# A nanobody for the helix and strand of a DUF211 protein

The surface this nanobody covers is made of a helix and a neighbouring beta strand. The helix presents mostly small, nonpolar side chains, while the strand offers exposed backbone and a mix of charges. Both belong to the target, a DUF211 domain-containing protein from Nitrososphaerota.

Target sequence: MPEGSKIAISKIVFDILKPHIPPLVDFVTEIASVSGLEKVDATIVEVDADTDTVKLVVEGNDINLEKLKEVIKKTGAVIHSIDQVVAVKR

Starting nanobody: QVQLQESGGGLVQAGGSLRLSCAASGTPFSLNTLGWYRQAPGKERELVASINSGGSTRYADSVKGRFTISRDNAKNTVYLQMNSLKPEDTAVYYCAVLENLDPTGHRFELYWGQGTQVTVSS

Folding the sequences together gives this model.
Amino acid sequence: MPEGSKIAISKIVFDILKPHIPPLVDFVTEIASVSGLEKVDATIVEVDADTDTVKLVVEGNDINLEKLKEVIKKTGAVIHSIDQVVAVKR
Amino acid sequence: QVQLQESGGGLVQAGGSLRLSCAASGTPFSLNTLGWYRQAPGKERELVASINSGGSTRYADSVKGRFTISRDNAKNTVYLQMNSLKPEDTAVYYCAVLENLDPTGHRFELYWGQGTQVTVSS
């Protein structure tokens, strides 16, 4: 296969439903353990009685989506939707 | 924007010590949580140590008692003192800045440096 014809995920935007605990800072610290990430940007966009709605933007080189999903679930959070995926030819 | 410059990696014999440094520009360290992650070949990246703006530290179980994270806010620099090094500490070590973008704690951005190789020979 010719070099540089791989498709790699470089950005994903998640809509996350997160319990109030642990705090957002600890959630980001756990997400950061996924290899291939160069930037993690998390914002609480809504606070409900039981959950925070979080916009999670991750950027990187060849992001491992399946591993990222596993880590998000381990924190107790639920992926409501994946709102954006950017893939690039590498 | 945020720029991170790591140094201090290298080759060392088991039982030895290294001190990693990371200087940053584009954000004042004093307001942010700082950390070190590492990634060994074929393994996931793991948090090694972190230090928050108030000076509280957290360490991975595998490095407790051997590694010490510290910060020098005047130099905008974070350090990792690594003592009693073992071959299993061999990894690329990444400086991380967790930027607090909202004083109520509702937005964080985390950045990494390019990494510095640490190799511990037996």

Residues are numbered sequentially along each chain, without an antibody numbering scheme. Every structure and outcome here is a computer prediction, and none has been measured.

At the start, the nanobody's CDR3 loop runs along the target strand, with His106, Phe108 and Leu110 making backbone hydrogen bonds to target Ile44, Ala42 and Val40, respectively. Framework residues Tyr37 and Trp112 rest against Ala32 on the target helix. Each round mutates the template, meaning the best design so far, and is compared with it. Mutations are always in the nanobody.

Round 1. His106Trp and Phe108Leu, both in CDR3, together come out behind in the prediction. In the template, His106 lies against target Ile44, and Phe108 covers Leu24 and Val25 on the target helix. The variant has no reliable modelled placement, so its contacts are unknown. Either the bulkier tryptophan or the smaller leucine could be responsible.

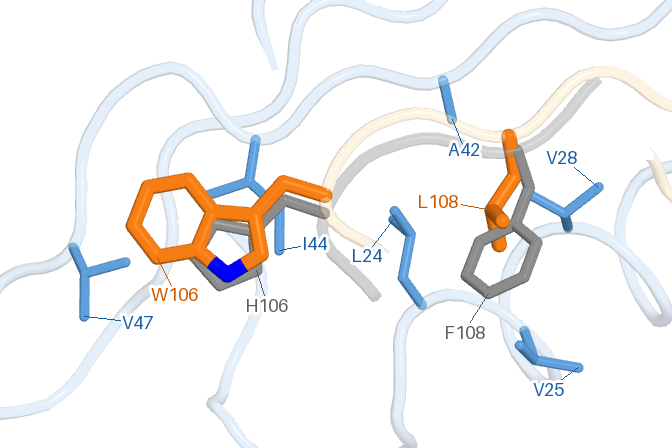
His106Trp and Phe108Leu near target Leu24, Val25, Ala42 and Ile44, with old side chains in gray, new ones in orange and target residues in blue. In every panel, a dashed line is a polar contact in that particular model; only those that persist from model to model count as bonds in the text.

Round 2. Phe108Met on its own also falls behind in the prediction, again without a dependable binding position. Methionine is hydrophobic but flexible, which suggests that the patch at target Leu24 and Val25 prefers the broad, rigid face of a ring.

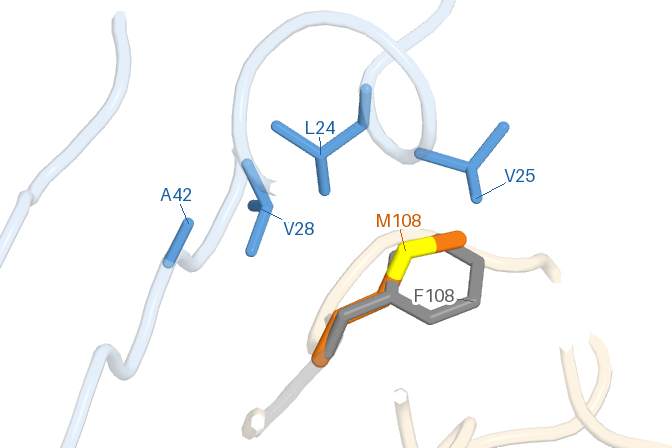
Phe108Met beside target Leu24, Val25, Val28 and Ala42.

Round 3. Glu109Arg, a charge reversal in CDR3, comes out ahead in the prediction and becomes the template. Glutamate formed a salt bridge with target Lys39 but sat near the like charge of Asp41. Arginine does the opposite, pairing with Asp41 and sitting near Lys39. Asp41 seems to be the more useful partner, even though framework Arg45 loses its hydrogen bond to the backbone of target Leu37.

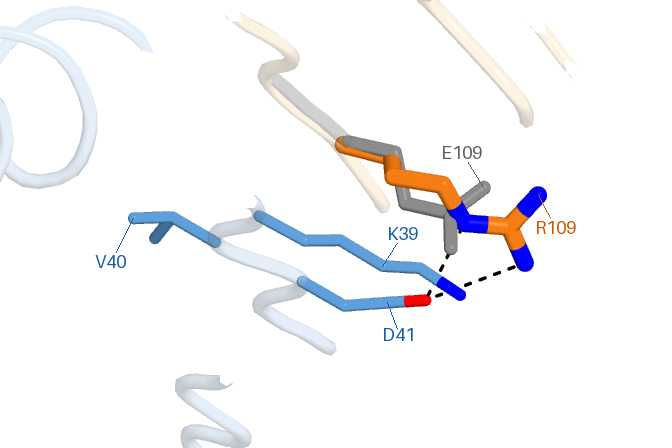
Glu109Arg with target Lys39, Val40 and Asp41.

Round 4. Leu98Phe, near the base of CDR3, lands far behind in the prediction. Leucine touches Val25 on the target helix, and the phenylalanine variant cannot be placed with confidence. The larger ring may be hard to accommodate in this template, though no contacts are available to show it.

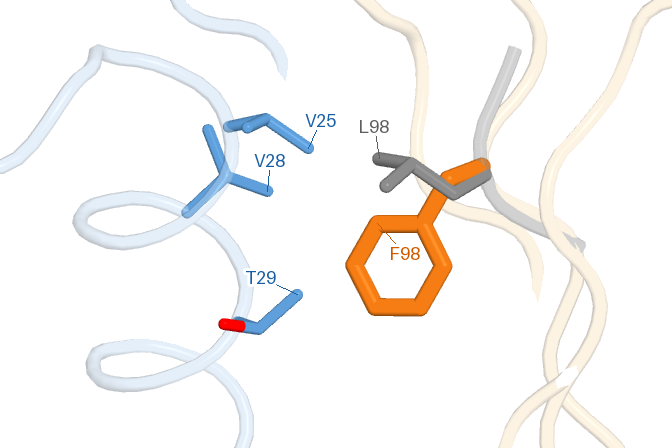
Leu98Phe overlaid on the template's pose, near target Val25, Val28 and Thr29.

Round 5. With Leu98Arg, the prediction puts the variant far behind, and its position on the target is uncertain. A charged side chain replaces the nonpolar contact with target Val25, plausibly a poor match for this greasy stretch of helix.

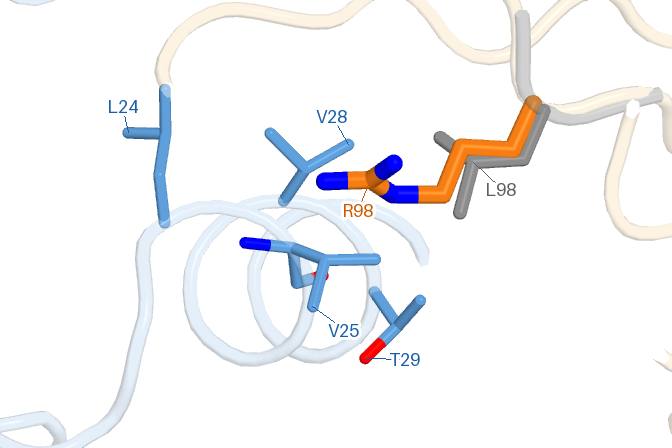
Leu98Arg overlaid on the template's pose, near target Leu24, Val25, Val28 and Thr29.

Round 6. Arg58Lys in CDR2, combined with Leu98Phe and Tyr111Asn in CDR3, trails far behind in the prediction. In the template, Arg58 has no consistent partner, Leu98 meets target Val25, and Tyr111 leans on target Lys39. No convincing complex emerges. Leu98Phe already did this alone, so little can be learned about the other mutations.

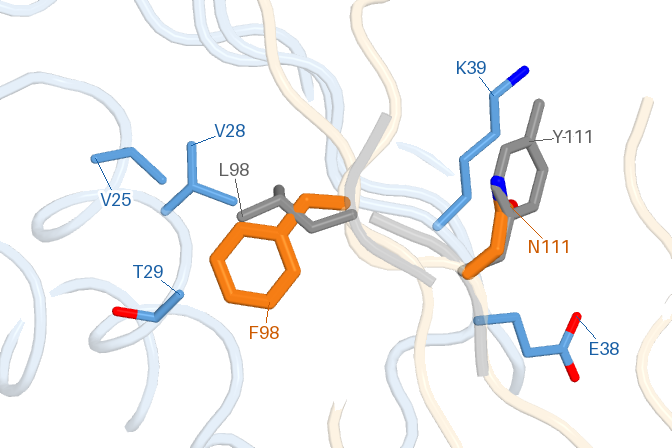
Leu98Phe and Tyr111Asn overlaid on the template's pose, near target Val25, Val28, Thr29, Glu38 and Lys39.

Round 7. Arg107Ser, in CDR3, comes out about level in the prediction, and the template stays. Arginine made a salt bridge with target Asp41 and a hydrogen bond with Thr43, whereas serine simply rests against Asp41. The nanobody shifts, parting His106 from target Ile44 and moving Leu98 from Val25 to Thr29. New contacts of Tyr37 with target Ser33 and Arg58 with target Asp26 may offset the losses.

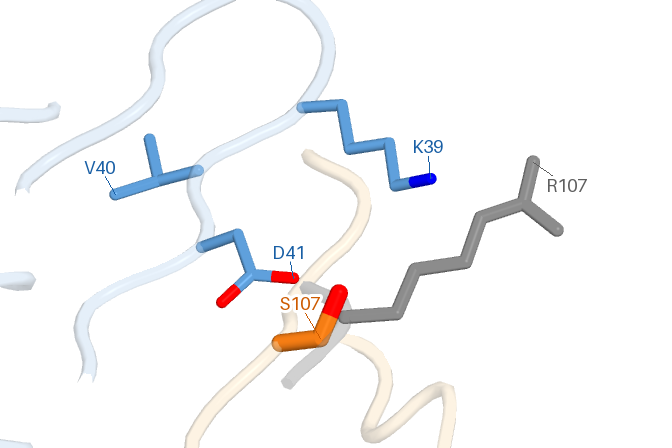
Arg107Ser near target Lys39, Val40 and Asp41, with the template overlaid on the new pose.

Round 8. Gly105Phe, Arg107Tyr and Arg109Tyr finish far behind in the prediction. Gly105 grazed target Leu24 and Ile44, but phenylalanine finds no lasting contact. Tyr107 lies against target Lys39 and Asp41, and Tyr109 against Lys39, leaving Asp41 without a salt bridge from either position. The nanobody also shifts, losing its hold on target Ile44 and bringing framework Glu44 near the like charge of target Glu70. Any of these could contribute.

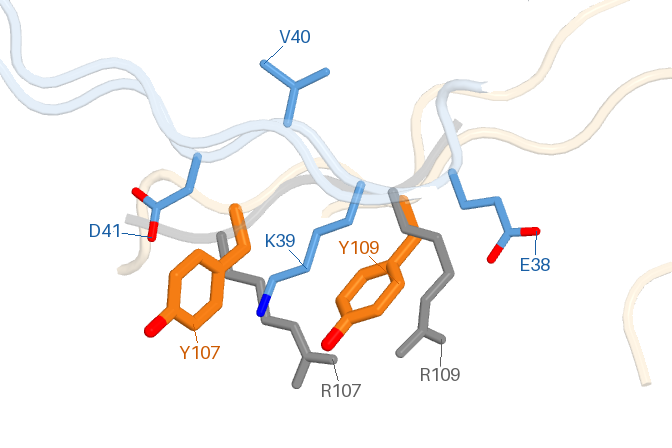
Arg107Tyr and Arg109Tyr near target Glu38, Lys39, Val40 and Asp41, with the template overlaid on the new pose.

Round 9. Leu98Phe paired with His106Thr moves ahead in the prediction, and both enter the template. Where leucine reached only Val25, phenylalanine spreads across Val25, Val28, Thr29 and Ala32 of the target helix. Threonine, a good strand former, keeps histidine's backbone bonding and packing with target Ile44, and Leu110 gains side-chain contact with target Val40. Since Leu98Phe alone fared badly, Thr106 may let the loop settle so that the ring fits. His106Thr is never tested alone.

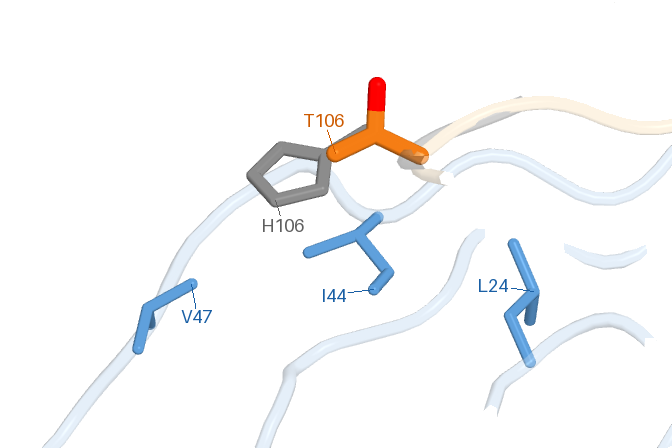
His106Thr beside target Leu24, Ile44 and Val47.

Round 10. The combination of Arg58Lys, Pro103Ala and Arg107Ser drops far behind in the prediction. Lys58 only brushes target Asp26, and CDR3 position 103 has no regular contact before or after. Ser107 keeps the hydrogen bond to target Thr43 but gives up the salt bridge to Asp41. Framework Gln39 also loses a hydrogen bond to target Ser35 that the current template makes.

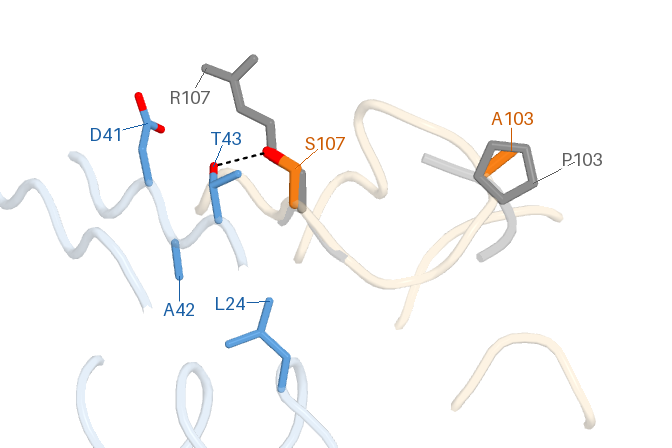
Arg107Ser and Pro103Ala, with target Leu24, Asp41, Ala42 and Thr43.

Round 11. Arg107Ser alone comes out far behind in the prediction this time. Serine holds neither target Asp41 nor Thr43, and Gln39 again lets go of target Ser35. Arg58 gains contact with target Asp26 and a hydrogen bond to Thr29, apparently too little to compensate. The same mutation was neutral in round 7, so its effect depends on the surrounding sequence.

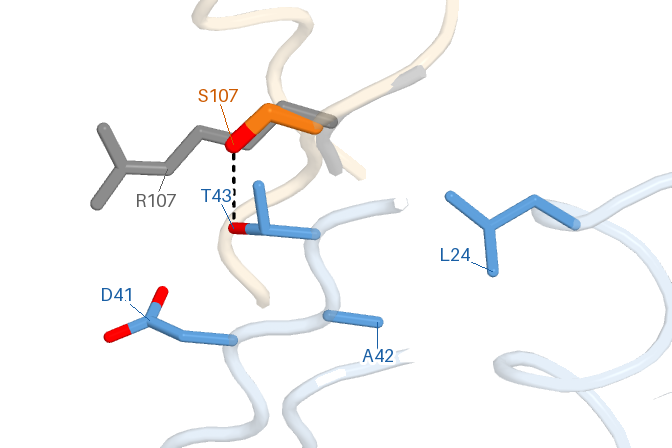
Arg107Ser with target Leu24, Asp41, Ala42 and Thr43.

Round 12. Arg107Glu, Arg109Leu and Leu110Lys leave the design far behind in the prediction, with no trustworthy placement. Both arginines had paired with target Asp41, and Leu110 had nestled against target Ala32 and Val40. An acid near Asp41, lost salt bridges and a charge on a nonpolar patch are all plausible causes.

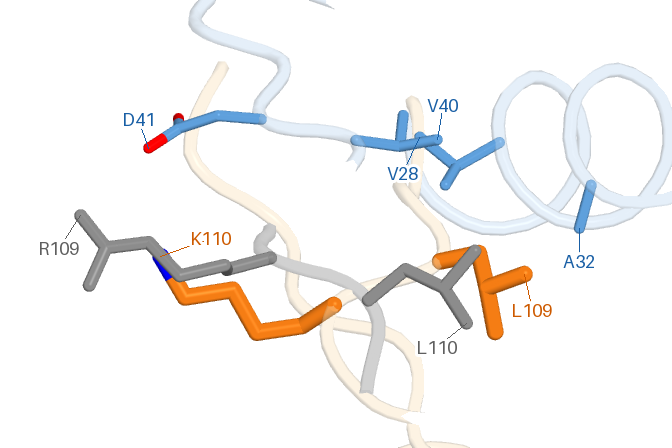
Leu110Lys and Arg109Leu overlaid on the template's pose, near target Val28, Ala32, Val40 and Asp41.

Round 13. For Arg58Lys with Arg107Ser, the prediction is far behind the template. Lys58 forms a salt bridge with target Asp26, where arginine had no steady partner, and Ser107 keeps the hydrogen bond to target Thr43. However, position 107 no longer pairs with target Asp41, and Gln39 loses target Ser35. The new salt bridge does not rescue the serine variant.

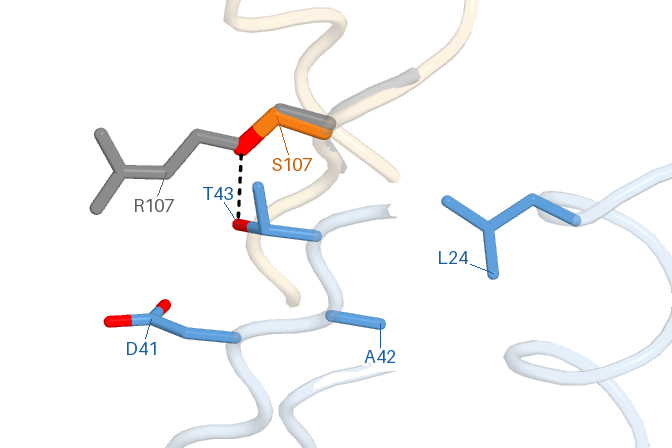
Arg107Ser alongside target Leu24, Asp41, Ala42 and Thr43.

Round 14. Arg58Lys and Tyr111Asn end up far behind in the prediction. Neither position holds the target consistently, before or after, so their own contacts do not explain it. The effect may be indirect, as the nanobody shifts and loses the hydrogen bonds from Gln39 to target Ser35 and from Arg107 to target Thr43.

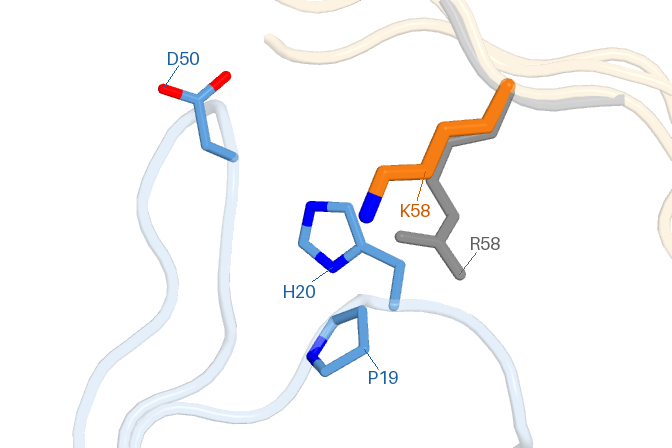
Arg58Lys with target Pro19, His20 and Asp50, the template overlaid on the new pose.

Round 15. Thr106Val plus Phe108Arg sits far behind in the prediction, and the complex cannot be modelled reliably. Valine is close in shape to the threonine that lay against target Ile44. Arginine is the more drastic change, replacing the ring on target Leu24 and Val25 with a charge. That makes it the likelier cause, although the pair is not separated.

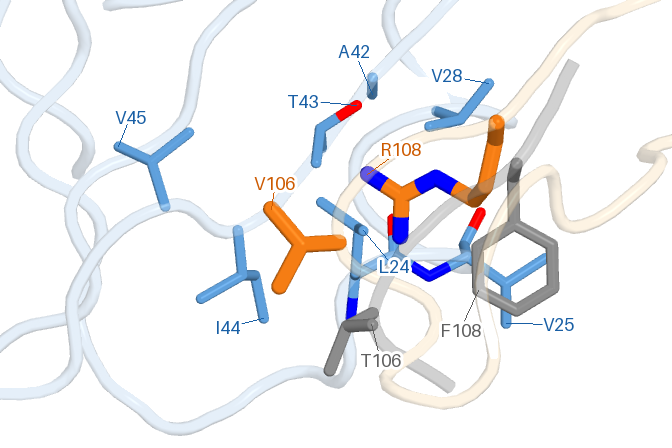
Phe108Arg and Thr106Val overlaid on the template's pose, near target Leu24, Val25, Ala42 and Ile44.

Round 16. Asn100Gln, Arg107Ser and Tyr111Asn, all in CDR3, pull ahead in the prediction and are carried forward together. Positions 100 and 111 have no stable target contact on either side of the change. Ser107 gives up the salt bridge to target Asp41 but keeps the hydrogen bond to Thr43, while Arg109 adds packing to its own salt bridge with Asp41. Gln39 stays bonded to target Ser35. These contacts hardly explain the gain, and no single mutation can take the credit. The combination may subtly reshape the loop.

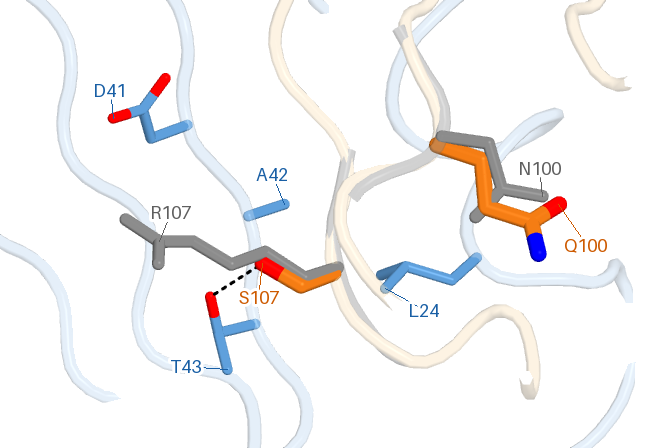
Arg107Ser and Asn100Gln, with target Leu24, Asp41, Ala42 and Thr43.

Round 17. Phe108Glu comes out far behind in the prediction, with no credible docked position. It exchanges the ring covering target Leu24 and Val25 for an acid. Burying a charge against those side chains would be costly, consistent with a need for a nonpolar ring here.

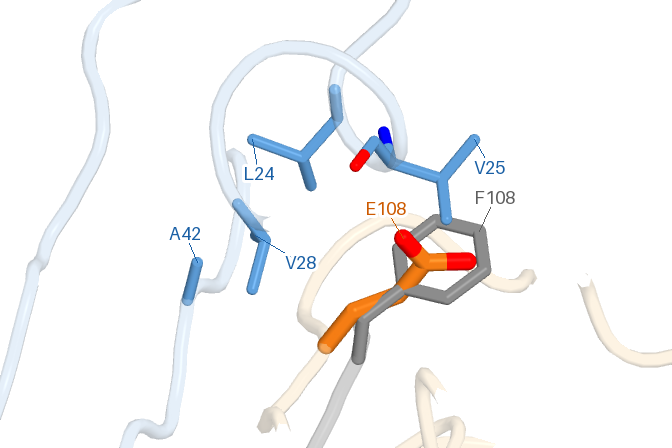
Phe108Glu overlaid on the template's pose, near target Leu24, Val25, Val28 and Ala42.

Round 18. Phe98Tyr with Phe108Met falls far behind in the prediction, and its placement is unresolved. Tyrosine adds a hydroxyl to the ring lying along target Val25, Val28, Thr29 and Ala32, while methionine removes the ring over Leu24 and Val25. Phe108Met already lost ground alone, so the hydroxyl's effect remains unknown.

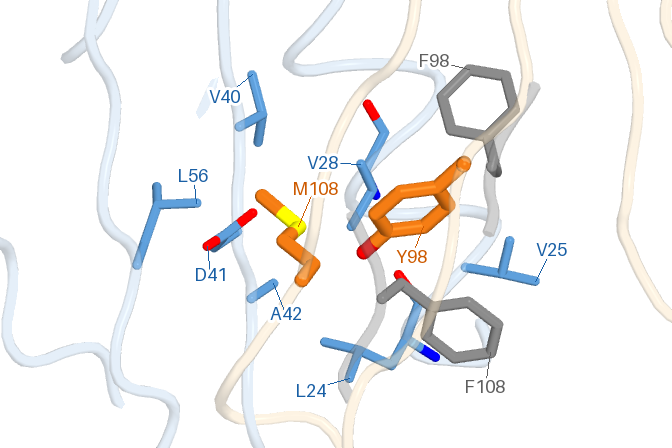
Phe108Met and Phe98Tyr overlaid on the template's pose, near target Leu24, Val25, Val28, Val40 and Ala42.

The best design overall comes from round 16 and carries Leu98Phe, Asn100Gln, His106Thr, Arg107Ser, Glu109Arg and Tyr111Asn. It comes out far ahead of the start in the prediction, with a confidently modelled interface.

Final nanobody: QVQLQESGGGLVQAGGSLRLSCAASGTPFSLNTLGWYRQAPGKERELVASINSGGSTRYADSVKGRFTISRDNAKNTVYLQMNSLKPEDTAVYYCAVFEQLDPTGTSFRLNWGQGTQVTVSS

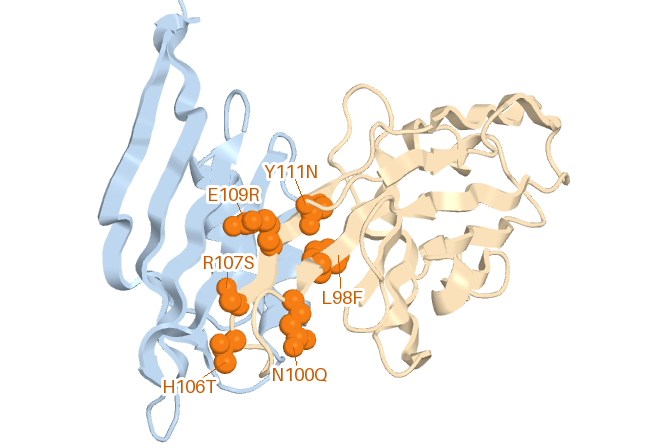
The final complex, with the target in pale blue, the nanobody in pale orange and side chains that differ from the start as orange spheres.

Against this target, the predictions favor a CDR3 that pairs with the strand and lays hydrophobic side chains on the helix. Nanobody positions 106, 108 and 110 supply the backbone bonds to target Ile44, Ala42 and Val40. Phe108 covers target Leu24 and Val25, and every variant that replaced it fell behind. Leu110 sits against target Ala32 and Val40. Phenylalanine at 98 extends the coverage of the helix, but was favored only alongside threonine at 106.

On the polar side of the strand, the predictions favor arginine at 109 to pair with target Asp41, and a hydrogen bond from 107 to target Thr43. Serine at 107 came out ahead only together with Gln100 and Asn111. The framework completes the interface, with Tyr37 and Trp112 against target Ala32 and Gln39 bonded to target Ser35.

The predictions argue against charges at 98 or 108, against replacing both partners of target Asp41 at once, and against assuming that a mutation will behave the same way once its neighbours in the loop have changed.